The binder covers a mostly helical surface of a DUF4296 domain-containing protein from Roseivirga, where leucine, isoleucine and aromatic side chains are bordered by charged ones. All structures and binding effects here are model predictions, not experimental findings.

Target sequence: MKKVFLYVVVIIVFSCGKKEEGPADILSQEQMVSLLIDIREAEGKVATVTISKDSANIVYKELERRIFEKQQVDSALYQKSYDYYLLHTKKFIEITNVVIDSLKMRQQYLTSGRRSSK

Starting minibinder, 94 residues: WRRYLKKEDLRELLRALDELEDRDWDEEDFIRRALPAARRIGRFLSPSSPGPDTFRLLSILHELFKAVEAESPDRIREAVRRMKDLLRRVIAAL

A model of the two together, with the target as the first chain:
Amino acid sequence: MKKVFLYVVVIIVFSCGKKEEGPADILSQEQMVSLLIDIREAEGKVATVTISKDSANIVYKELERRIFEKQQVDSALYQKSYDYYLLHTKKFIEITNVVIDSLKMRQQYLTSGRRSSK
Amino acid sequence: WRRYLKKEDLRELLRALDELEDRDWDEEDFIRRALPAARRIGRFLSPSSPGPDTFRLLSILHELFKAVEAESPDRIREAVRRMKDLLRRVIAAL
Repeated sequence: MKKVFLYVVVIIVFSCGKKEEGPADILSQEQMVSLLIDIREAEGKVATVTISKDSANIVYKELERRIFEKQQVDSALYQKSYDYYLLHTKKFIEITNVVIDSLKMRQQYLTSGRRSSK
Repeated sequence: WRRYLKKEDLRELLRALDELEDRDWDEEDFIRRALPAARRIGRFLSPSSPGPDTFRLLSILHELFKAVEAESPDRIREAVRRMKDLLRRVIAAL
């Protein structure tokens, strides 16, 4: 079941859709925004910890796996969706605009919370 | 999925941007070549190595895509110069 289901579906979708690779197989823009925000935050958290680069990569991959599990998203589907939006420049701009704005607001909140003394 | 943060890969990106700026392209060719360059950087940012420069890279990439969408050679050149500066700093930190 899984073997036939997995490979046949992938082949059919690929051969079917030169330009008709539909949004049905792709994460929504809202899902992409949510994932990218979580991923960028996980990257930031690992960057603040004083550990080796190899250890940082292991920790990041575990955080990434937990993000995909929490959001119920297959990592392969995420990568396919990311590549799709890269090819669709207007949509990529819309997604990254929201991600950047959201991360700036979170950074401002943390800075304000620590007050001006620092 | 493969993640390498290698100086060679970053230098190759930097060289592609250098060629985009240094060659005497006509306007149509310049814009046309800027798009795949932006996409190549975008694929590099697809969950790459963690670091504080990732957000800045994303911000400049965002501006580069907007410049390409606007078909503005001047804005593309500005975004490319900012991207090259950041890539050089990342390379120096490795």

Binder helix 2 runs along target Tyr78 to Leu87, with the backbones of binder Gly42 and Leu45 hydrogen-bonding to target Tyr82 and Arg40, respectively. Helix 3 lays Phe55, Leu58, His62 and Phe65 along the target from Lys104 back to Leu86. Each mutant is built on the incumbent, the best design so far, and compared with it.

The L35Q variant is predicted to bind the target about as well as the starting design. Leu35, in binder helix 2, only grazes target Thr89. Glutamine hydrogen-bonds to it, but a bond at this probably exposed edge may merely replace one to water. The starting design stays.

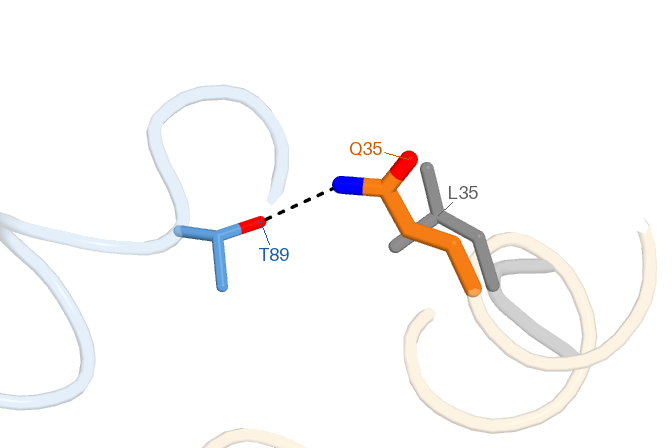
L35Q beside target Thr89, with the old side chain gray, the new one orange and target residues blue. These views use one predicted model apiece and draw its polar contacts as dashes; the text follows the consensus of the predictions, so the two can differ.

For L35D/L58R/A93N, the computed consequence for complex formation is a loss. Binder Leu58 gives up target Ile100, and the arginine forms a salt bridge with target Glu43 while crowding the like charge of Arg40. The binder's Gly42 hydrogen bond also disappears. Positions 35 and 93 make little contact either way, so the arginine is the likeliest cause, though it is not isolated.

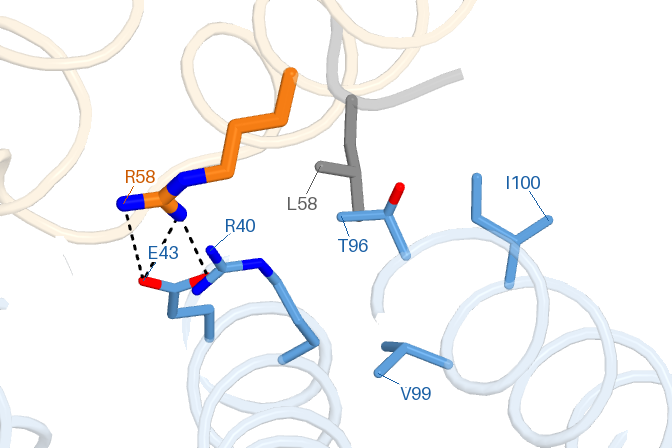
L58R with target Arg40, Glu43, Thr96 and Ile100.

Once F55S/S59A/H62R is made, the predicted interaction is undermined. Serine cannot fill the place of binder Phe55 against target Ile100, Leu103 and Lys104. Arginine at 62 loses target Ile93 and hydrogen-bonds to Asn97 instead of Thr96, while position 59 still only brushes Ile100. Reduced nonpolar burial along helix 3 is a plausible explanation.

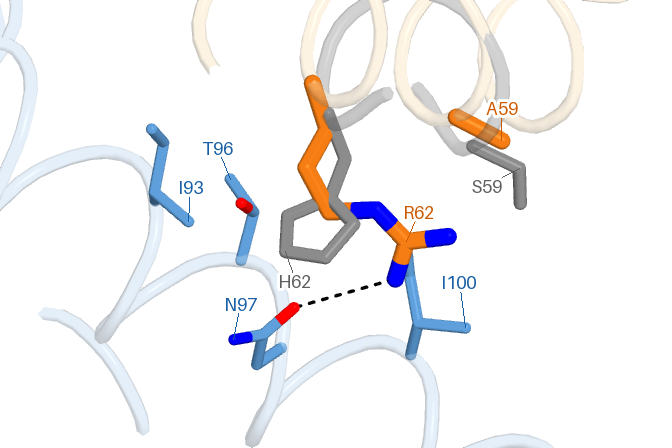
H62R and S59A with target Ile93, Thr96, Asn97 and Ile100.

The P50T/L58I/F65I variant is expected to engage the target far less strongly than the incumbent. No reliable complex emerges, so new contacts cannot be read. Previously, the binder's loop residue Pro50 met target Glu43 and Val46, Leu58 met Ile100, and Phe65 covered Leu86, Thr89, Phe92 and Ile93. Two β-branched replacements may fit helix 3 poorly.

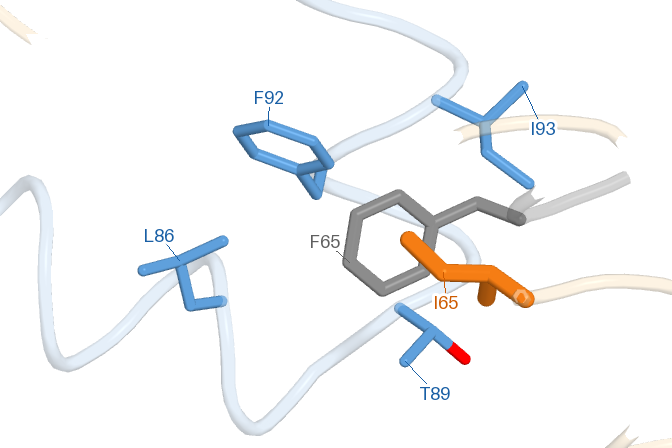
F65I with target Leu86, Thr89, Phe92 and Ile93.

The P50L variant is predicted to bind about as well as the incumbent. The binder's leucine leaves target Glu43 and Val46 and finds no lasting partner, suggesting that these loop contacts contribute little here. It is not kept.

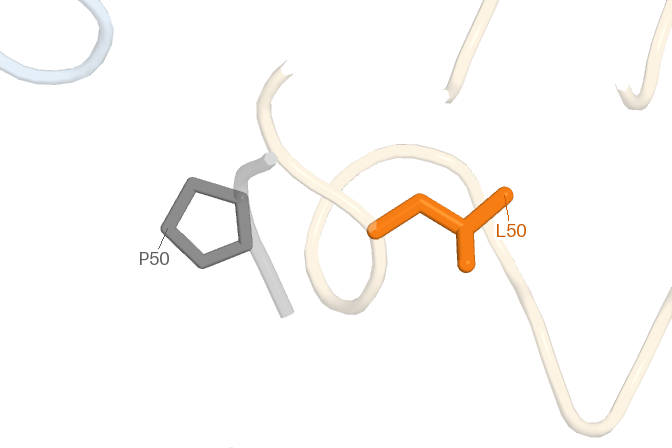
P50L, with the old binder laid onto the new pose.

The modelled effect of L35S/R43M/P47E on complex formation is a loss. In binder helix 2, methionine at 43 keeps target Leu86 and adds Asp83, but glutamate at 47 abandons Tyr78 and serine at 35 touches nothing steadily. Binder Arg39 also loses its hydrogen bond to the target Leu87 backbone. Replacing a positive charge and adding a negative one near target Asp83 may be unfavorable.

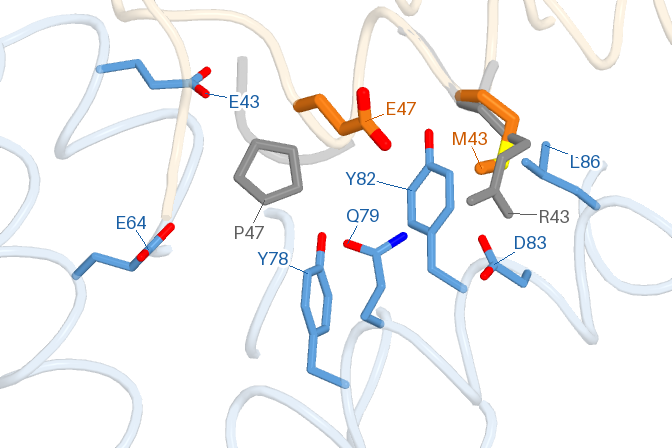
R43M and P47E with target Tyr78, Asp83 and Leu86.

With S59V in place, the computed interaction is strengthened. Ser59, in binder helix 3, hardly reaches target Ile100, whereas valine rests against it, probably extending the hydrophobic patch around that residue. Farther away, binder Arg2 gains a salt bridge with target Glu64. This mutant becomes the incumbent.

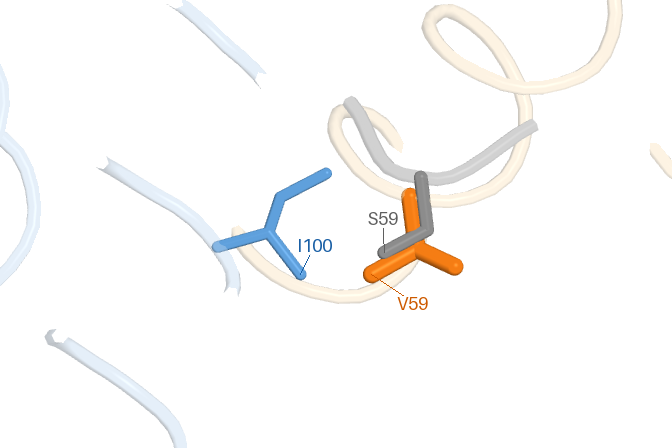
S59V with target Ile100.

The S46R/P47S/S49G variant is predicted to engage the target more strongly than the incumbent. Binder Ser46 hydrogen-bonded to target Gln79 and touched Tyr82. Arginine lies along both and reaches Asp83 for a salt bridge. Positions 47 and 49 make little contact before or after, but may reshape the loop, and binder Arg2 and Tyr4 gain hydrogen bonds to target Tyr60 and Asn57, respectively. The credit cannot be divided, and all three substitutions are carried forward.

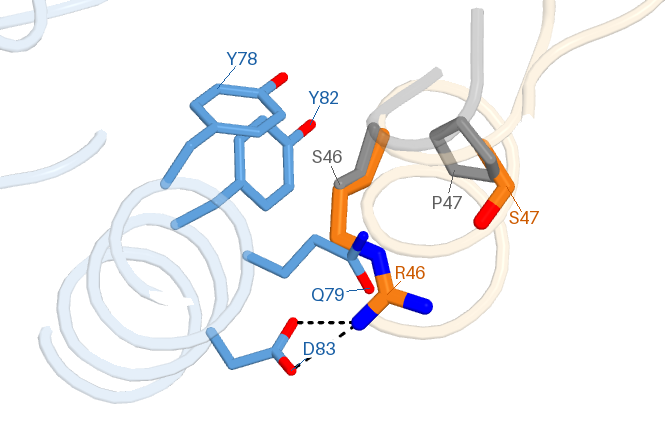
S46R and P47S with target Tyr78, Gln79, Tyr82 and Asp83.

The L45G variant is expected to bind the target worse. The backbone hydrogen bond to target Arg40 survives, so direct contacts do not explain the result. Glycine may loosen binder helix 2, and binder Arg2 and Tyr4 lose some of their contacts.

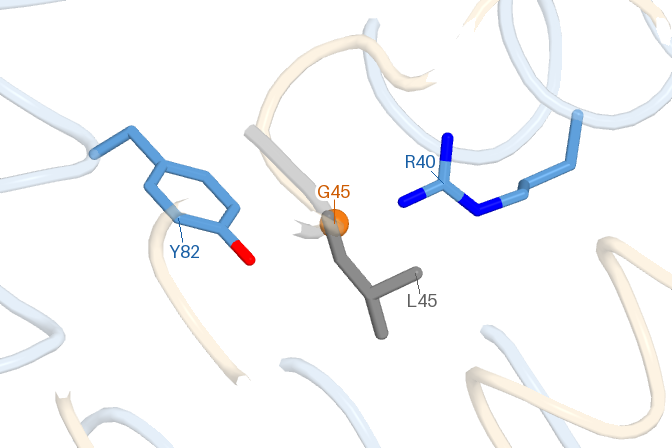
L45G with target Arg40 and Tyr82.

For W1Q/G51I/L58I, the model shows no clear difference in complex formation. Glutamine loses the contacts of binder Trp1 with target Asn57 and Lys61, and loop position 51 still only skims Ala47. Isoleucine at 58 keeps target Ile100 and exchanges Thr96 for Arg40, so branching here can be tolerated. The incumbent stands.

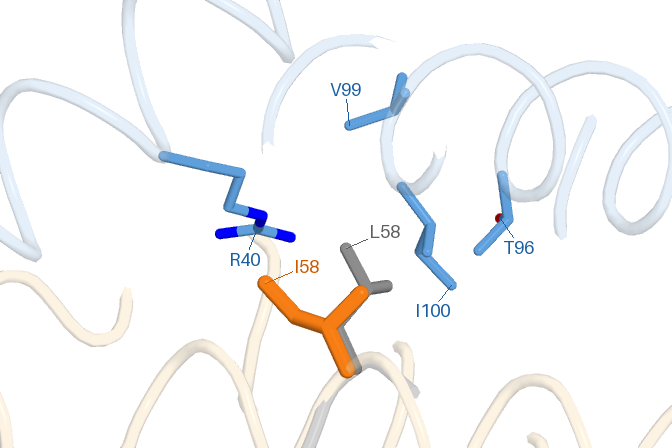
L58I with target Arg40, Thr96, Val99 and Ile100.

Once G42N/H62F/E69K is made, the predicted interaction is severely undermined, and the binder has no dependable placement. Asparagine adds bulk where binder Gly42 approaches target Tyr82, and phenylalanine cannot make His62's hydrogen bond to target Thr96. Lysine at 69 replaces the salt-bridge partner of target Lys90 with a like charge. Any of these could contribute.

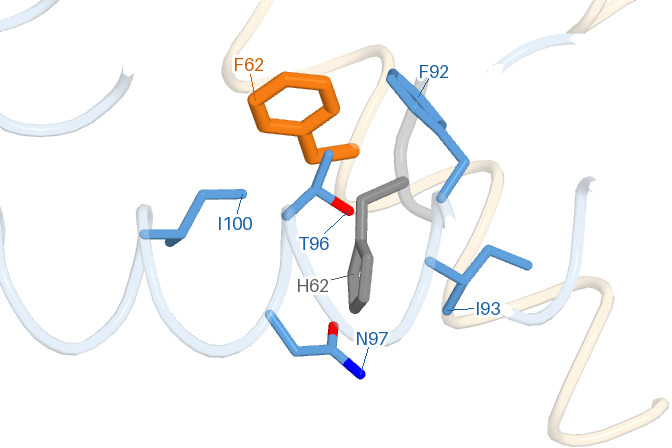
H62F with target Phe92, Ile93, Thr96, Asn97 and Ile100.

The G42R variant is computed to engage the target far less strongly than the incumbent. The binder's backbone hydrogen bond to target Tyr82 is gone, and the arginine lies against Leu86 in a different binding arrangement. This single substitution suggests that helix 2 needs glycine's small size to sit close.

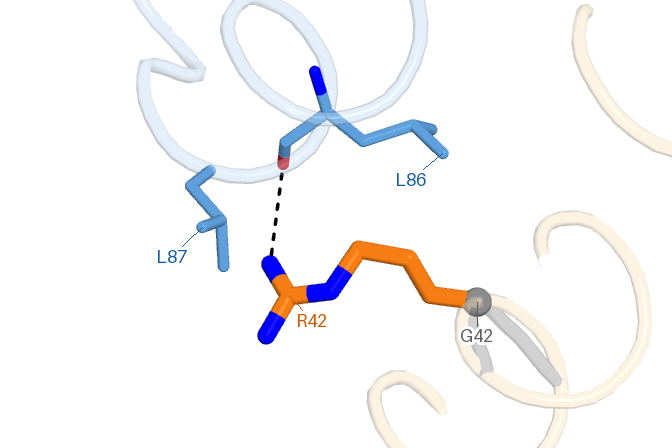
G42R with target Leu86 and Leu87, the old binder laid onto the new pose.

The G49R variant is predicted to bind about as well as the incumbent. Where the binder's loop glycine scarcely met target Glu43, arginine forms a salt bridge with it, hydrogen-bonds to Asn57 and leans on Tyr60. Binder Arg2 and Tyr4 lose their hydrogen bonds to those last two residues, perhaps cancelling the benefit. Glycine stays.

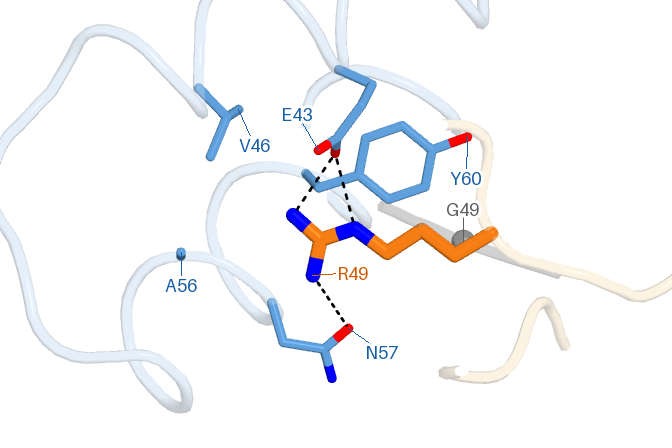
G49R with target Glu43, Asn57 and Tyr60.

R46G/H62N/F65L makes no clear difference to modelled complex formation. Glycine at binder position 46 loses the salt bridge to target Asp83 but hydrogen-bonds to Tyr82 through its backbone. Asparagine at 62 bonds to target Thr96 and Asn97, and leucine at 65 retains Thr89, Phe92 and Ile93. None of the three original side chains seems indispensable, although gains may mask losses. The incumbent is unchanged.

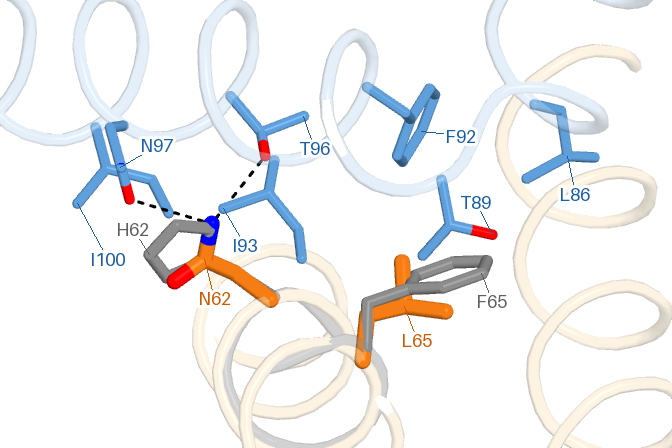
H62N and F65L with target Thr89, Phe92, Ile93, Thr96 and Asn97.

After R43P/L45H/R46L, the predicted interaction is greatly weakened. Proline at binder position 43 still touches target Leu86 but probably distorts helix 2. Histidine at 45 meets target Tyr82 and loses the backbone bond to Arg40. Leucine at 46 forfeits the Asp83 salt bridge, though the previous mutant tolerated that loss.

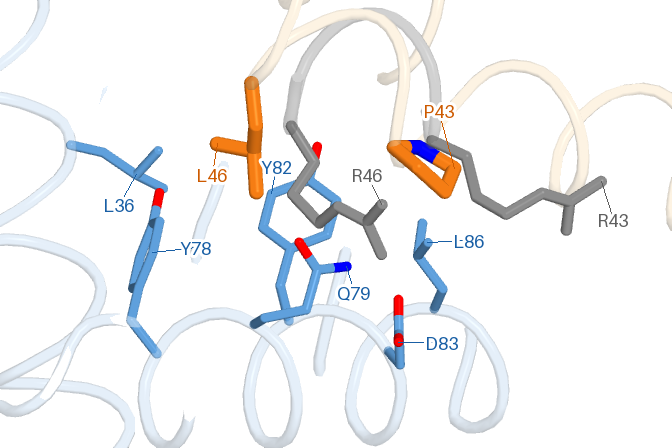
R46L and R43P with target Tyr78, Tyr82, Asp83 and Leu86.

The L35I/P50T/L58I variant is expected to engage the target less strongly than the incumbent. Threonine loses binder Pro50's contacts with target Glu43, Val46 and Tyr60, and binder Arg2 loses its salt bridge to Glu64. Position 35 had little contact to lose, and isoleucine at 58 sits as it did when tolerated. Suspicion falls on threonine, although leucine at 50 shed contacts without clear cost in the starting design.

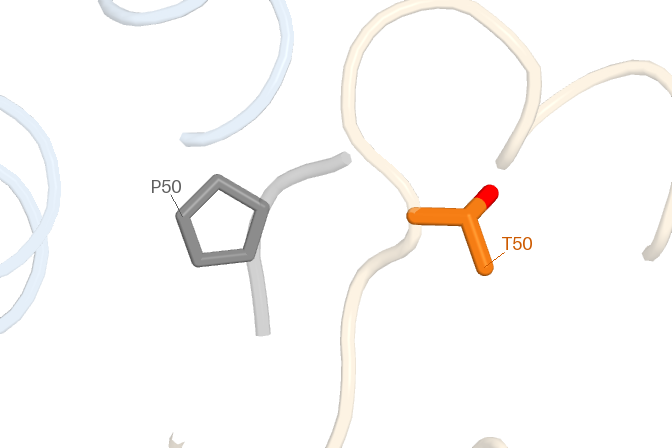
P50T, with the old binder laid onto the new pose.

The L94D variant is predicted to bind the target worse. The binder's C-terminal residue exchanges a backbone hydrogen bond to target Lys53 for a salt bridge with it. The contacts alone do not explain the loss. An exposed ion pair may be worth little, or leucine may help the binder's own packing.

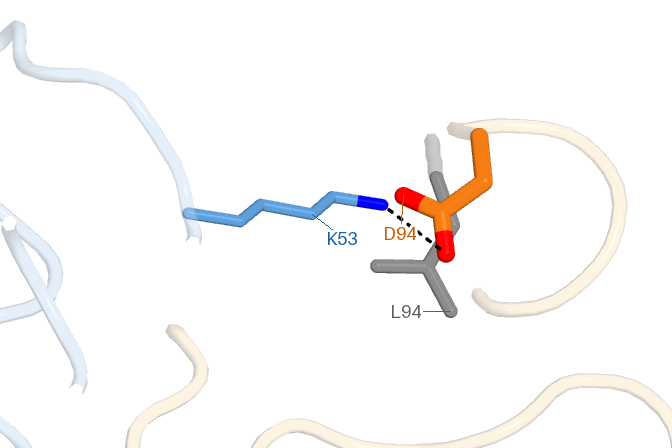
L94D with target Lys53.

For R3H/Y4H/G42R, the computed consequence for complex formation is a large loss. Neither histidine holds the target, whereas binder Tyr4 had engaged Lys53, Ala56 and Asn57. The binder shifts, and Arg42 meets target Leu86 and Thr89 instead of bonding to Tyr82. G42R alone was already very damaging, so the histidines' share is unknown.

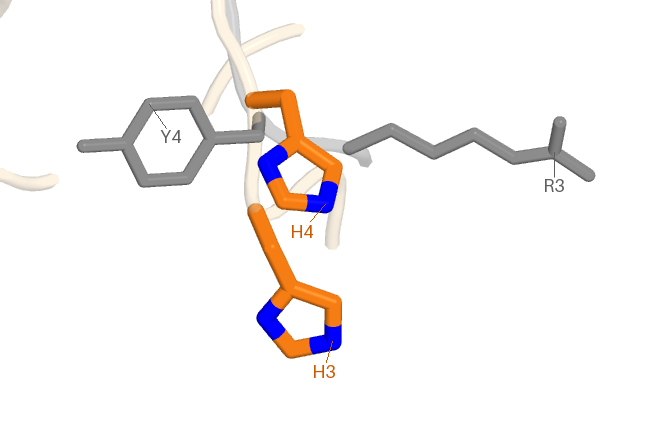
Y4H and R3H, with the old binder laid onto the new pose.

The best design overall carries S46R/P47S/S49G/S59V. It is predicted to bind far better than the starting design, and its interface is modelled with confidence.

Final sequence: WRRYLKKEDLRELLRALDELEDRDWDEEDFIRRALPAARRIGRFLRSSGPGPDTFRLLVILHELFKAVEAESPDRIREAVRRMKDLLRRVIAAL

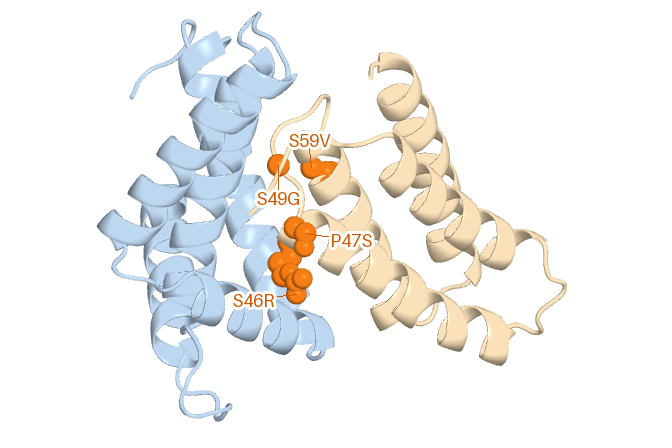
The final complex, target pale blue and binder pale orange, with side chains that differ from the start as orange spheres.

For this target, the predictions favor nonpolar coverage of its Ile100 region by binder helix 3: phenylalanine at 55, leucine or isoleucine at 58 and valine at 59, the only improvement traced to a single substitution. Binder position 62 suits a compact hydrogen-bonding side chain, histidine or asparagine, facing target Thr96. Position 65 suits phenylalanine or leucine against target Phe92 and Ile93, and glutamate at 69 complements target Lys90.

In binder helix 2, the predictions favor glycine at 42 against target Tyr82, leucine at 45, and arginines at 39 and 43 by target Leu86. Arginine at 46 suits target Asp83 but appears replaceable. Binder Arg2 and Tyr4 extend the interface across target Lys53 to Glu64. The clearest thing to avoid is bulk at binder position 42, followed by glycine at 45, aspartate at 94 and, less certainly, proline at 43, threonine at 50 or arginine at 58. A new hydrogen bond or salt bridge at the rim does not by itself improve predicted binding.